# Designing a nanobody against a Bacillus KTSC domain-containing protein

Target, a KTSC domain-containing protein from Bacillus: MAHRCSHPYRIYSRKVEWNVQKVIETEYHLHLYDDRVVAEDREFRLADIYDVSYREQSSFGFLYLHTNHGLYPYKVYISPEDFIRQYRIAAGKAY

Starting nanobody, numbered sequentially along its chain: QVQLQESGGGLVQAGGSLKLSCTASGLTGDIHWMGWFRQIARKKREFVASIIEDGSDINYLDSVKGRFIISRDDAKNTLYLQMNSLKPEDTAVYYCAALVFLDPYDPSDYEFYWGQGTQVTVSS

Predicted starting complex, target first:
């Protein structure tokens, strides 16, 4: 089934190669479906998400999935306004 | 070994008040987010209230908005939930949760912690 939309996020990692420490950010996508949000390492049923919100920092922001299992922050460099709007439509929430 | 300890639960009459506390110990990083959840008998655990950092973003379950007040004392690493105008429907085990960033430069490096829960019983 095709997803409704996607939004890029990044995961920071440190890698040591040949006595040199490197900082690497890898880009992944959150995929919104009618019934779930899919990240690289896990899925969230929409029924278990009670809100999706965004907090802007100076050079990046946090996209938060607020779930019955806790808060899941995602580092984003592009405002997730469209993703959040699509989430609200899929979840049947008021604007 | 981060630990969250809830306290302040008990039995109260409908219309009454209770104040829950949750103290974090053994921290190895910054507490980014704390929240209260509740487990009503035979129902899914549900979100009650949360706070990001020292109050920059506060959220409430609609049914408790205006009755419950979340707050945090950063100096004591303690989360509070002031519960006013309690109803029998608020009867549940209340759990504290925290998201702790393990690396101050990498918000993807975090851990979740849950408390053991404290019982709140509201009699009609």
């Amino acid at each position: 089934m095709a997803h409704r939309c996607s939004h890029p996020y990044r995961i920071y990692s440190r890698k040591v190669e040949w006595n040199v420490q490197k900082v690497i950010e890898t880009e992944y996508h959150l995929h919104l479906y009618d019934d779930r949000v899919v990240a690289e390492d896990r899925e969230f049923r929409l029924a278990d998400i009670y809100d999706v919100s965004y907090r802007e920092q100076s050079s990046f922001g946090f996209l938060y999935l607020h779930t019955n299992h806790g808060l899941y922050p995602y580092k984003v460099y592009i405002s997730p306004e469209d993703f959040i709007r699509q989430y609200r439509i899929a979840a049947g929430k008021a604007y | 070994q981060v630990q969250l300890q809830e306290s302040g639960g008990g039995l109260v009459q409908a219309g009454g008040s209770l104040k829950l506390s949750c103290t974090a110990s053994g921290l190895t990083g910054d507490i980014h987010w704390m929240g209260w959840f509740r487990q009503i008998a035979r129902k899914k655990r549900e979100f009650v209230a949360s706070i990001i950092e020292d109050g920059s973003d506060i959220n409430y379950l609609d049914s408790v908005k205006g009755r419950f007040i979340i707050s945090r004392d950063d100096a004591k690493n303690t989360l509070y939930l002031q519960m006013n105008s309690l109803k029998p429907e608020d009867t549940a085990v209340y759990y504290c949760a925290a998201l702790v960033f393990l690396d101050p430069y990498d918000p993807s490096d975090y851990e979740f912690y849950w408390g053991q829960g404290t019982q709140v019983t509201v009699s009609s």

None of these binders has been made or assayed; every structure and binding outcome is a prediction.

## The binding loops and the target's strands

Problem: Should the binder substitution p.Asp57Tyr bind worse than the starting design, our first incumbent?

Solution: No, it is predicted to bind about the same, so the incumbent stays. In CDR2, Asp57 only grazes target Ser53, whereas tyrosine rests against target Ser53 and His66 and hydrogen-bonds to target Asp51. The contacts don't explain why this brings no gain.

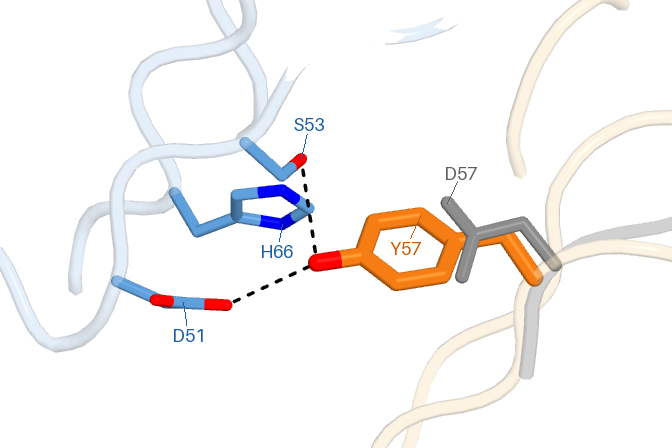
Here p.Asp57Tyr appears with the old side chain gray, the new one orange, and target Asp51, Ser53 and His66 blue. Throughout, dashed lines are the polar contacts of just the one model drawn; the text goes by what most predictions agree on, which may be fewer bonds.

Problem: Is p.His32Leu likely to strengthen binding?

Solution: No, predicted binding weakens greatly. His32, in CDR1, lies against target Tyr64 and hydrogen-bonds to it. Leucine cannot make that bond, which may be why the variant has no reliable modelled pose.

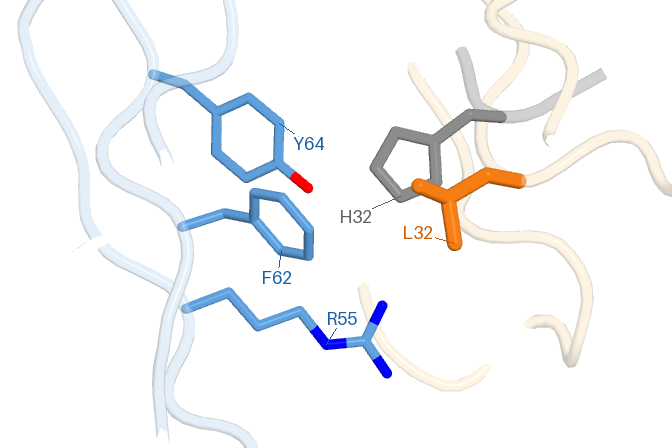
The p.His32Leu site with target Arg55, Phe62 and Tyr64.

Problem: If we make p.Trp33Glu and p.Phe112Leu, do we lose affinity?

Solution: Yes, predicted affinity falls steeply, and the variant cannot be placed with confidence. Trp33 in CDR1 normally covers target Leu71, and Phe112 in CDR3 covers target Gly70, Leu71 and Tyr72. A charge may suit this nonpolar patch poorly, but neither substitution is isolated.

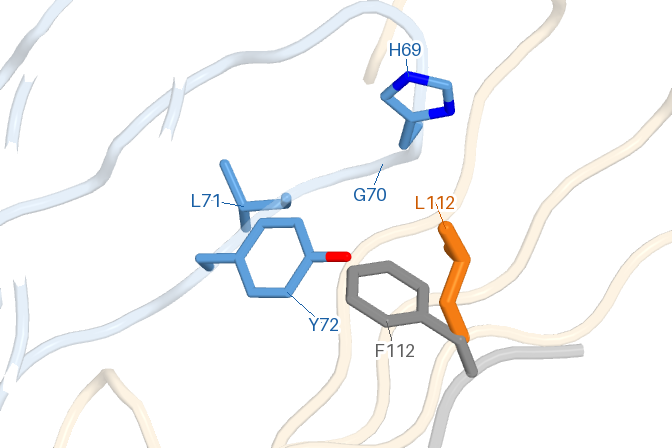
The p.Phe112Leu site, overlaid on the earlier pose, with target His69, Gly70, Leu71 and Tyr72.

Problem: Should the p.Ser50Thr variant bind worse than the incumbent?

Solution: No, it is predicted to bind better and becomes the incumbent. Serine and threonine at this CDR2 position both just brush target Tyr50. Threonine keeps the hydroxyl and adds a methyl group, but these contacts leave the gain unexplained.

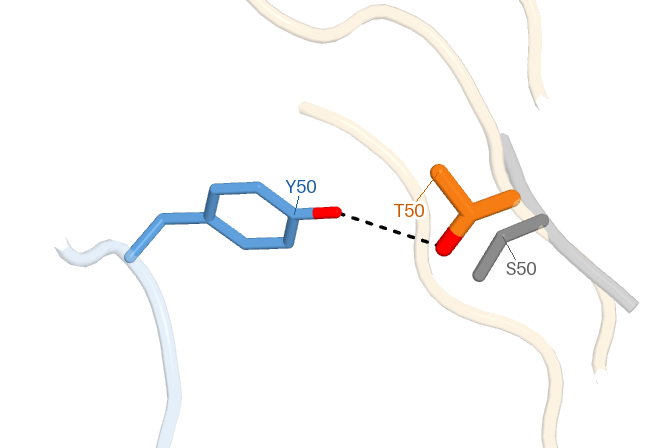
The p.Ser50Thr site with target Tyr50.

Problem: Are p.Trp33Glu and p.Asp57Ile together likely to strengthen binding?

Solution: No, they are expected to weaken it severely. In the incumbent, Trp33 covers target Gly70 and Leu71, and Asp57 hydrogen-bonds to target Ser53; the variant finds no dependable pose. Glutamate at 33 is again a suspect, though again it has company.

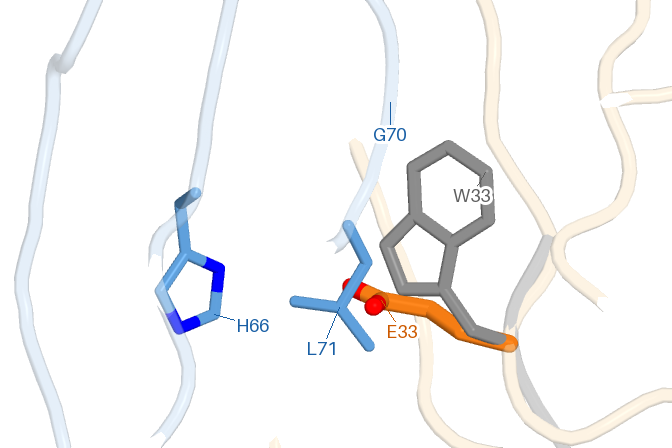
The p.Trp33Glu site, overlaid on the earlier pose, with target His66, Gly70 and Leu71.

## Around target Pro73 and Ser53

Problem: If we make p.Phe101Ala, do we lose affinity?

Solution: Yes, computed affinity falls sharply. Phe101, in CDR3, presses on target Phe62 and Pro73, while alanine keeps no stable contact. Its methyl group is probably too short to reach this hydrophobic surface.

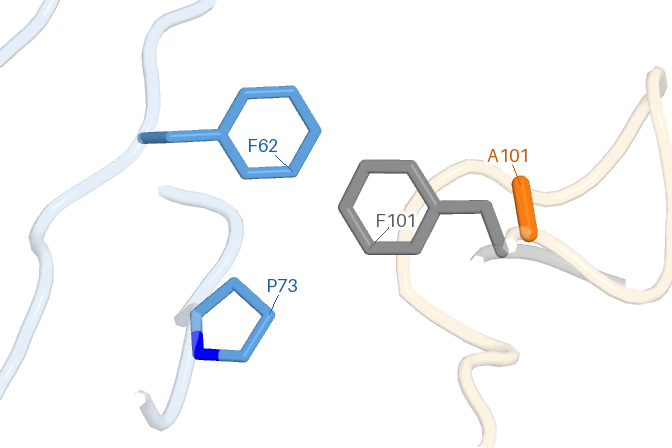
The p.Phe101Ala site with target Phe62 and Pro73.

Problem: With Thr50 in the binder, should p.Asp57Tyr bind worse than the incumbent?

Solution: No, it is predicted to bind better, and we carry it forward. Aspartate's hydrogen bond to target Ser53 gives way to one with target Asp51, and the ring settles against target Ser53 and His66. Tyrosine makes these same contacts without benefit in the Ser50 binder, so its value seems to depend on the background.

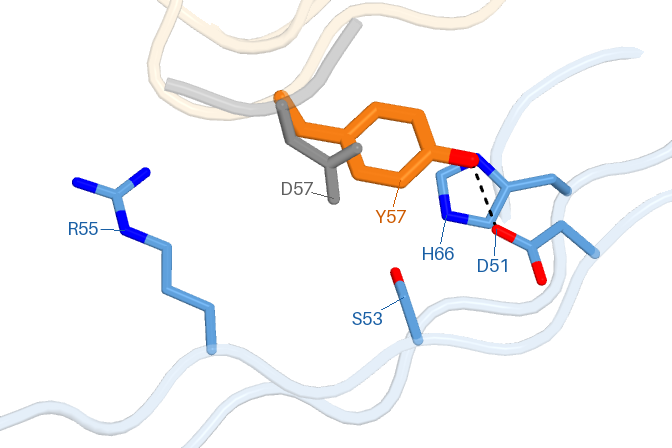
The p.Asp57Tyr site with target Asp51, Ser53, Arg55 and His66.

Problem: Is p.Phe101Val likely to strengthen binding?

Solution: No, the prediction is weaker binding. Valine loses phenylalanine's hold on target Phe62 and Pro73, suggesting that this position needs reach as well as hydrophobicity. Among other shifts, binder Tyr57 lets go of target Asp51 and His66.

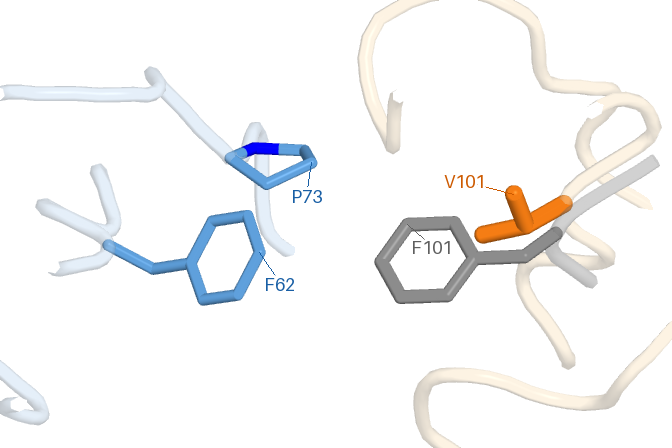
The p.Phe101Val site with target Phe62 and Pro73.

Problem: If we make p.Leu99Glu, do we lose affinity?

Solution: Yes, the predicted loss is large. Leu99, in CDR3, touches target Leu71 and Pro73; glutamate keeps only Pro73 and probably pays for bringing a charge onto nonpolar surface. Binder Tyr57 again loses target Asp51 and His66.

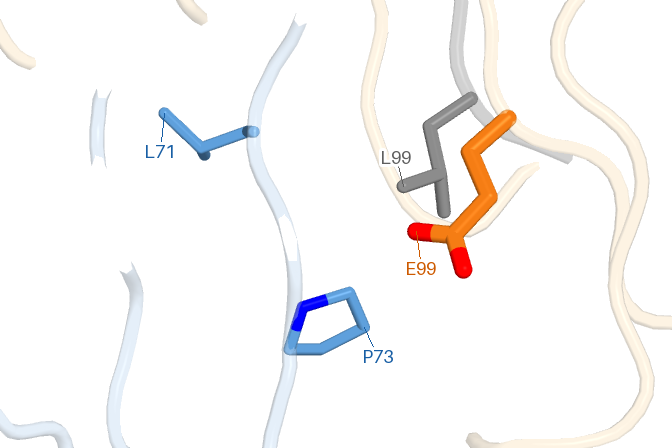
The p.Leu99Glu site with target Leu71 and Pro73.

## CDR3 and CDR2

Problem: Should a variant with p.Tyr105Asp and p.Phe112Thr bind worse than the incumbent?

Solution: No, it is expected to bind better, and both CDR3 substitutions join the incumbent. Binder Tyr105 skims target Tyr12; aspartate also skims target Arg14, whose positive charge may attract it. At 112, phenylalanine's contacts with target Gly70, Leu71 and Tyr72 shrink to a light touch on Leu71. That ring appears dispensable here, but we cannot credit either substitution alone.

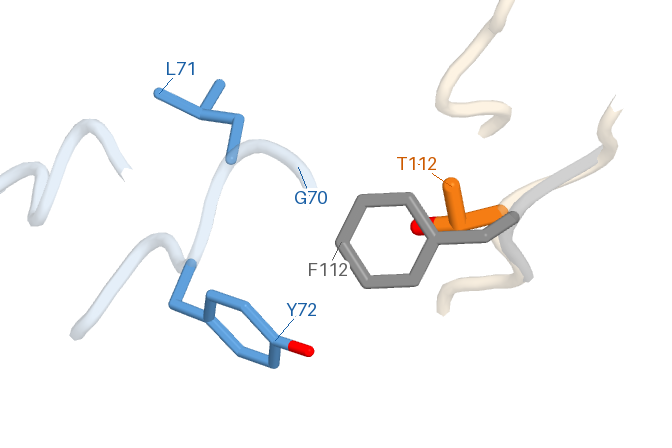
The p.Phe112Thr site with target Gly70, Leu71 and Tyr72.

Problem: Is p.Tyr57Leu likely to strengthen binding?

Solution: No, modelled binding is much weaker. Leucine leans on target Tyr64, giving up tyrosine's hydrogen bond to target Asp51 and its fit against Ser53 and His66. A purely nonpolar side chain seems ill suited to that polar patch.

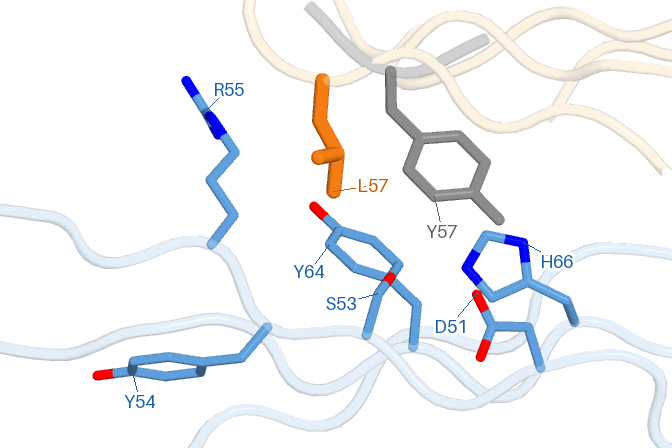
The p.Tyr57Leu site with target Asp51, Ser53, Tyr64 and His66.

Problem: If we make p.Ser56Val and p.Tyr57Phe, do we lose affinity?

Solution: Yes, predicted affinity drops a long way. Valine loses serine's faint contact with target Arg55, while phenylalanine moves onto that arginine and leaves target Asp51, Ser53 and His66. Tyrosine's hydroxyl may anchor its ring, although the paired substitution prevents a firm conclusion.

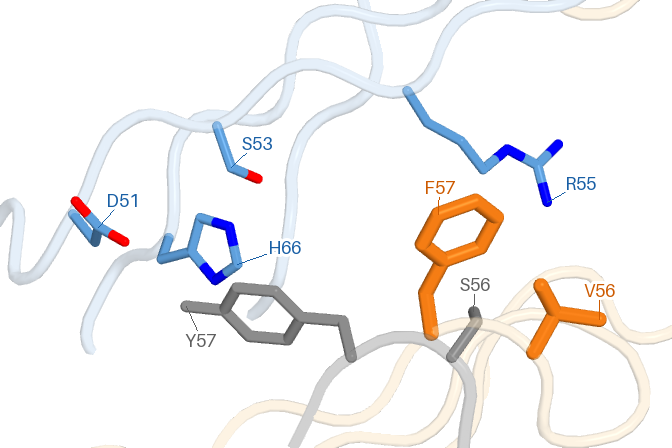
The p.Tyr57Phe and p.Ser56Val sites with target Asp51, Ser53, Arg55 and His66.

## Around target Leu71

Problem: Should p.Leu99Phe bind worse than the incumbent?

Solution: Yes, far worse, by prediction. The ring keeps leucine's contact with target Pro73 but loses Leu71, and binder Pro107 comes away from target Phe60 and Phe62. The extra bulk may displace CDR3.

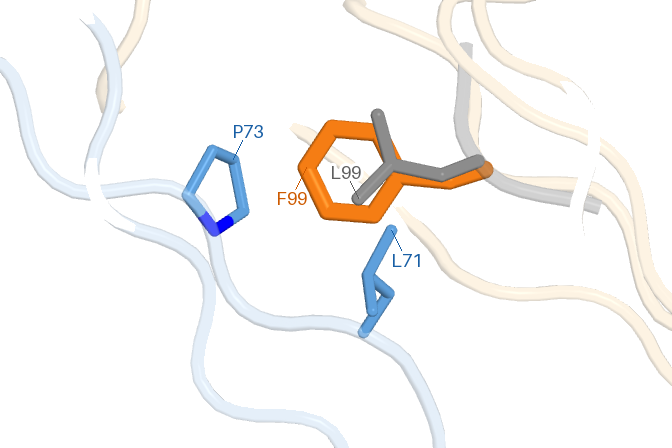
The p.Leu99Phe site with target Leu71 and Pro73.

Problem: Are p.Trp33Phe and p.Asp105Glu likely to strengthen binding?

Solution: No, the pair is predicted to be roughly neutral, and the incumbent stays. Phenylalanine at 33 keeps target Leu71 but loses Gly70, which binder Phe37 picks up. Glutamate at 105 still grazes target Tyr12 but no longer Arg14. A smaller aromatic ring seems tolerable at 33, at least in this pairing.

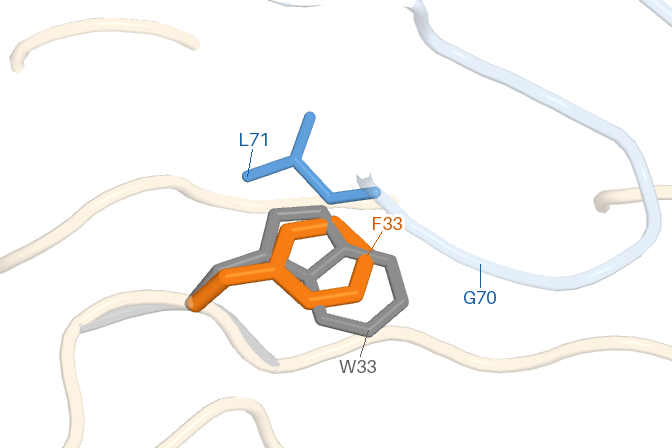
The p.Trp33Phe site with target Gly70 and Leu71.

Problem: If we make p.Leu99Met, do we lose affinity?

Solution: Yes, computed affinity falls. Methionine is hydrophobic and close to leucine in size, yet it holds target Pro73 and misses Leu71. Leucine's branched shape may be what bridges the two.

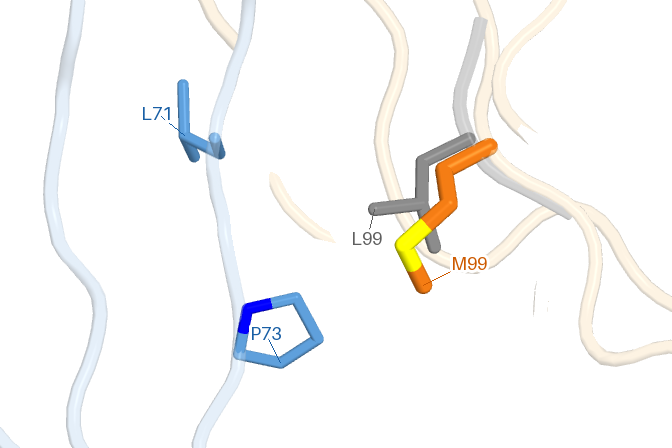
The p.Leu99Met site with target Leu71 and Pro73.

## Across target Tyr12, Pro73 and Asp51

Problem: Should p.Asp106Ala bind worse than the incumbent?

Solution: No, expected binding is about the same, and we keep the incumbent. Both side chains at this CDR3 position rest on target Tyr12, so the carboxylate probably contributes little.

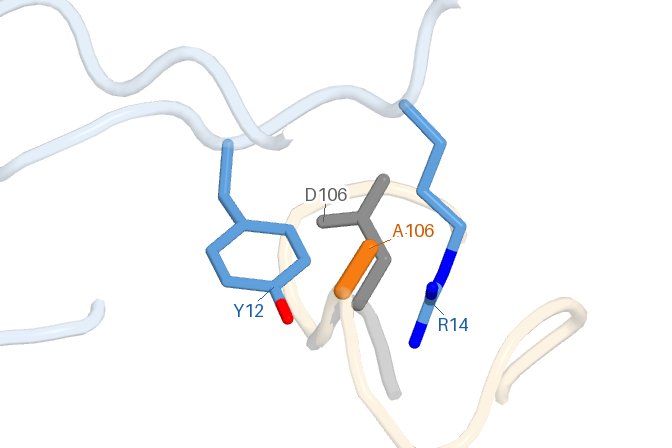
The p.Asp106Ala site with target Tyr12 and Arg14.

Problem: Is p.Leu99Ser likely to strengthen binding?

Solution: No, it is predicted to weaken binding greatly. Serine holds neither target Leu71 nor Pro73, and binder Tyr57 loses target Asp51 and His66. A small polar side chain presumably leaves leucine's space unfilled.

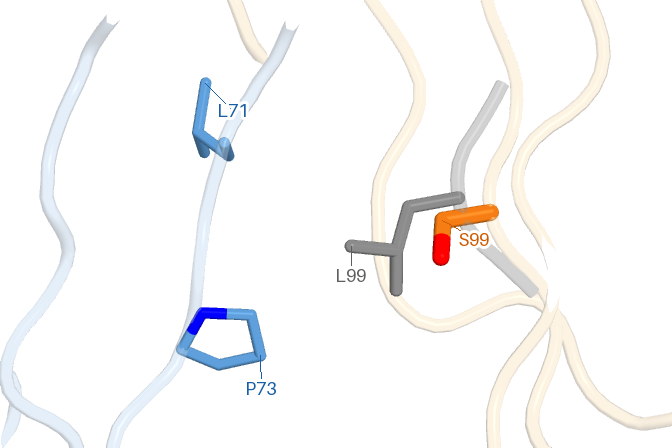
The p.Leu99Ser site with target Leu71 and Pro73.

Problem: If we make p.Tyr57Asp, do we lose affinity?

Solution: Yes, modelled affinity falls. The restored aspartate merely brushes target Arg55, forfeiting the hydrogen bond to target Asp51 and the contacts with Ser53 and His66. This supports tyrosine's value in the present background.

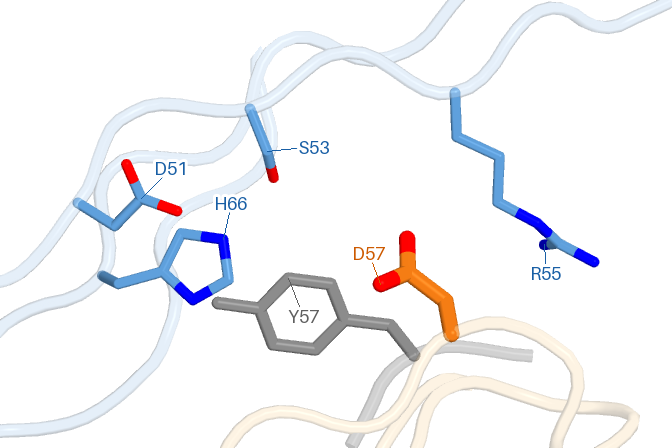
The p.Tyr57Asp site with target Asp51, Ser53, Arg55 and His66.

## The whole interface

The best design carries p.Ser50Thr, p.Asp57Tyr, p.Tyr105Asp and p.Phe112Thr. It is predicted to bind far better than the start, through a confidently modelled interface in which binder Thr50 hydrogen-bonds to target Tyr50.

Final sequence: QVQLQESGGGLVQAGGSLKLSCTASGLTGDIHWMGWFRQIARKKREFVATIIEDGSYINYLDSVKGRFIISRDDAKNTLYLQMNSLKPEDTAVYYCAALVFLDPDDPSDYETYWGQGTQVTVSS

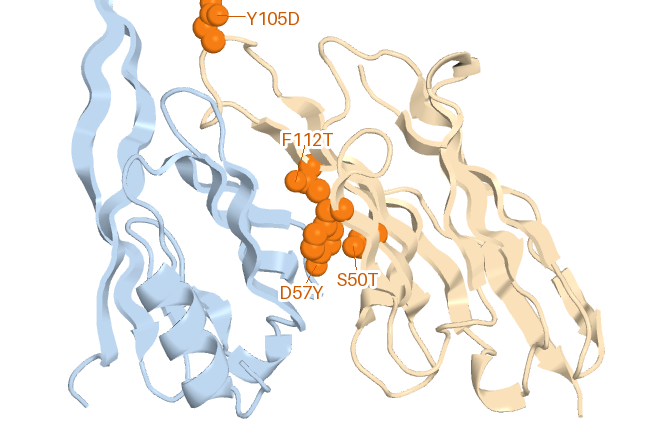
The final complex, with the target pale blue, the binder pale orange and the side chains that differ from the start as orange spheres.

What does this target want? The predictions favor close-fitting hydrophobic cover for its Phe62, Leu71 and Pro73: leucine at binder position 99, phenylalanine at 101 and an aromatic ring at 33. Nearby they favor side chains that can hydrogen-bond, with binder His32 against target Tyr64, and binder Thr50 together with Tyr57, which reaches target Asp51.

The model also retains salt bridges from binder Lys44, Glu53 and Asp103 to target Asp48, Arg55 and Arg14, respectively, though no variant probes them. Binder positions 105, 106 and 112 look more forgiving, with Asp105 and Thr112 favored as a pair.

The predictions argue against shrinking binder residue 101, changing the size, shape or charge of 99, or putting leucine at 32 or 57. Glutamate at 33 and isoleucine or phenylalanine at 57 also look unfavorable, although each appears only alongside another substitution.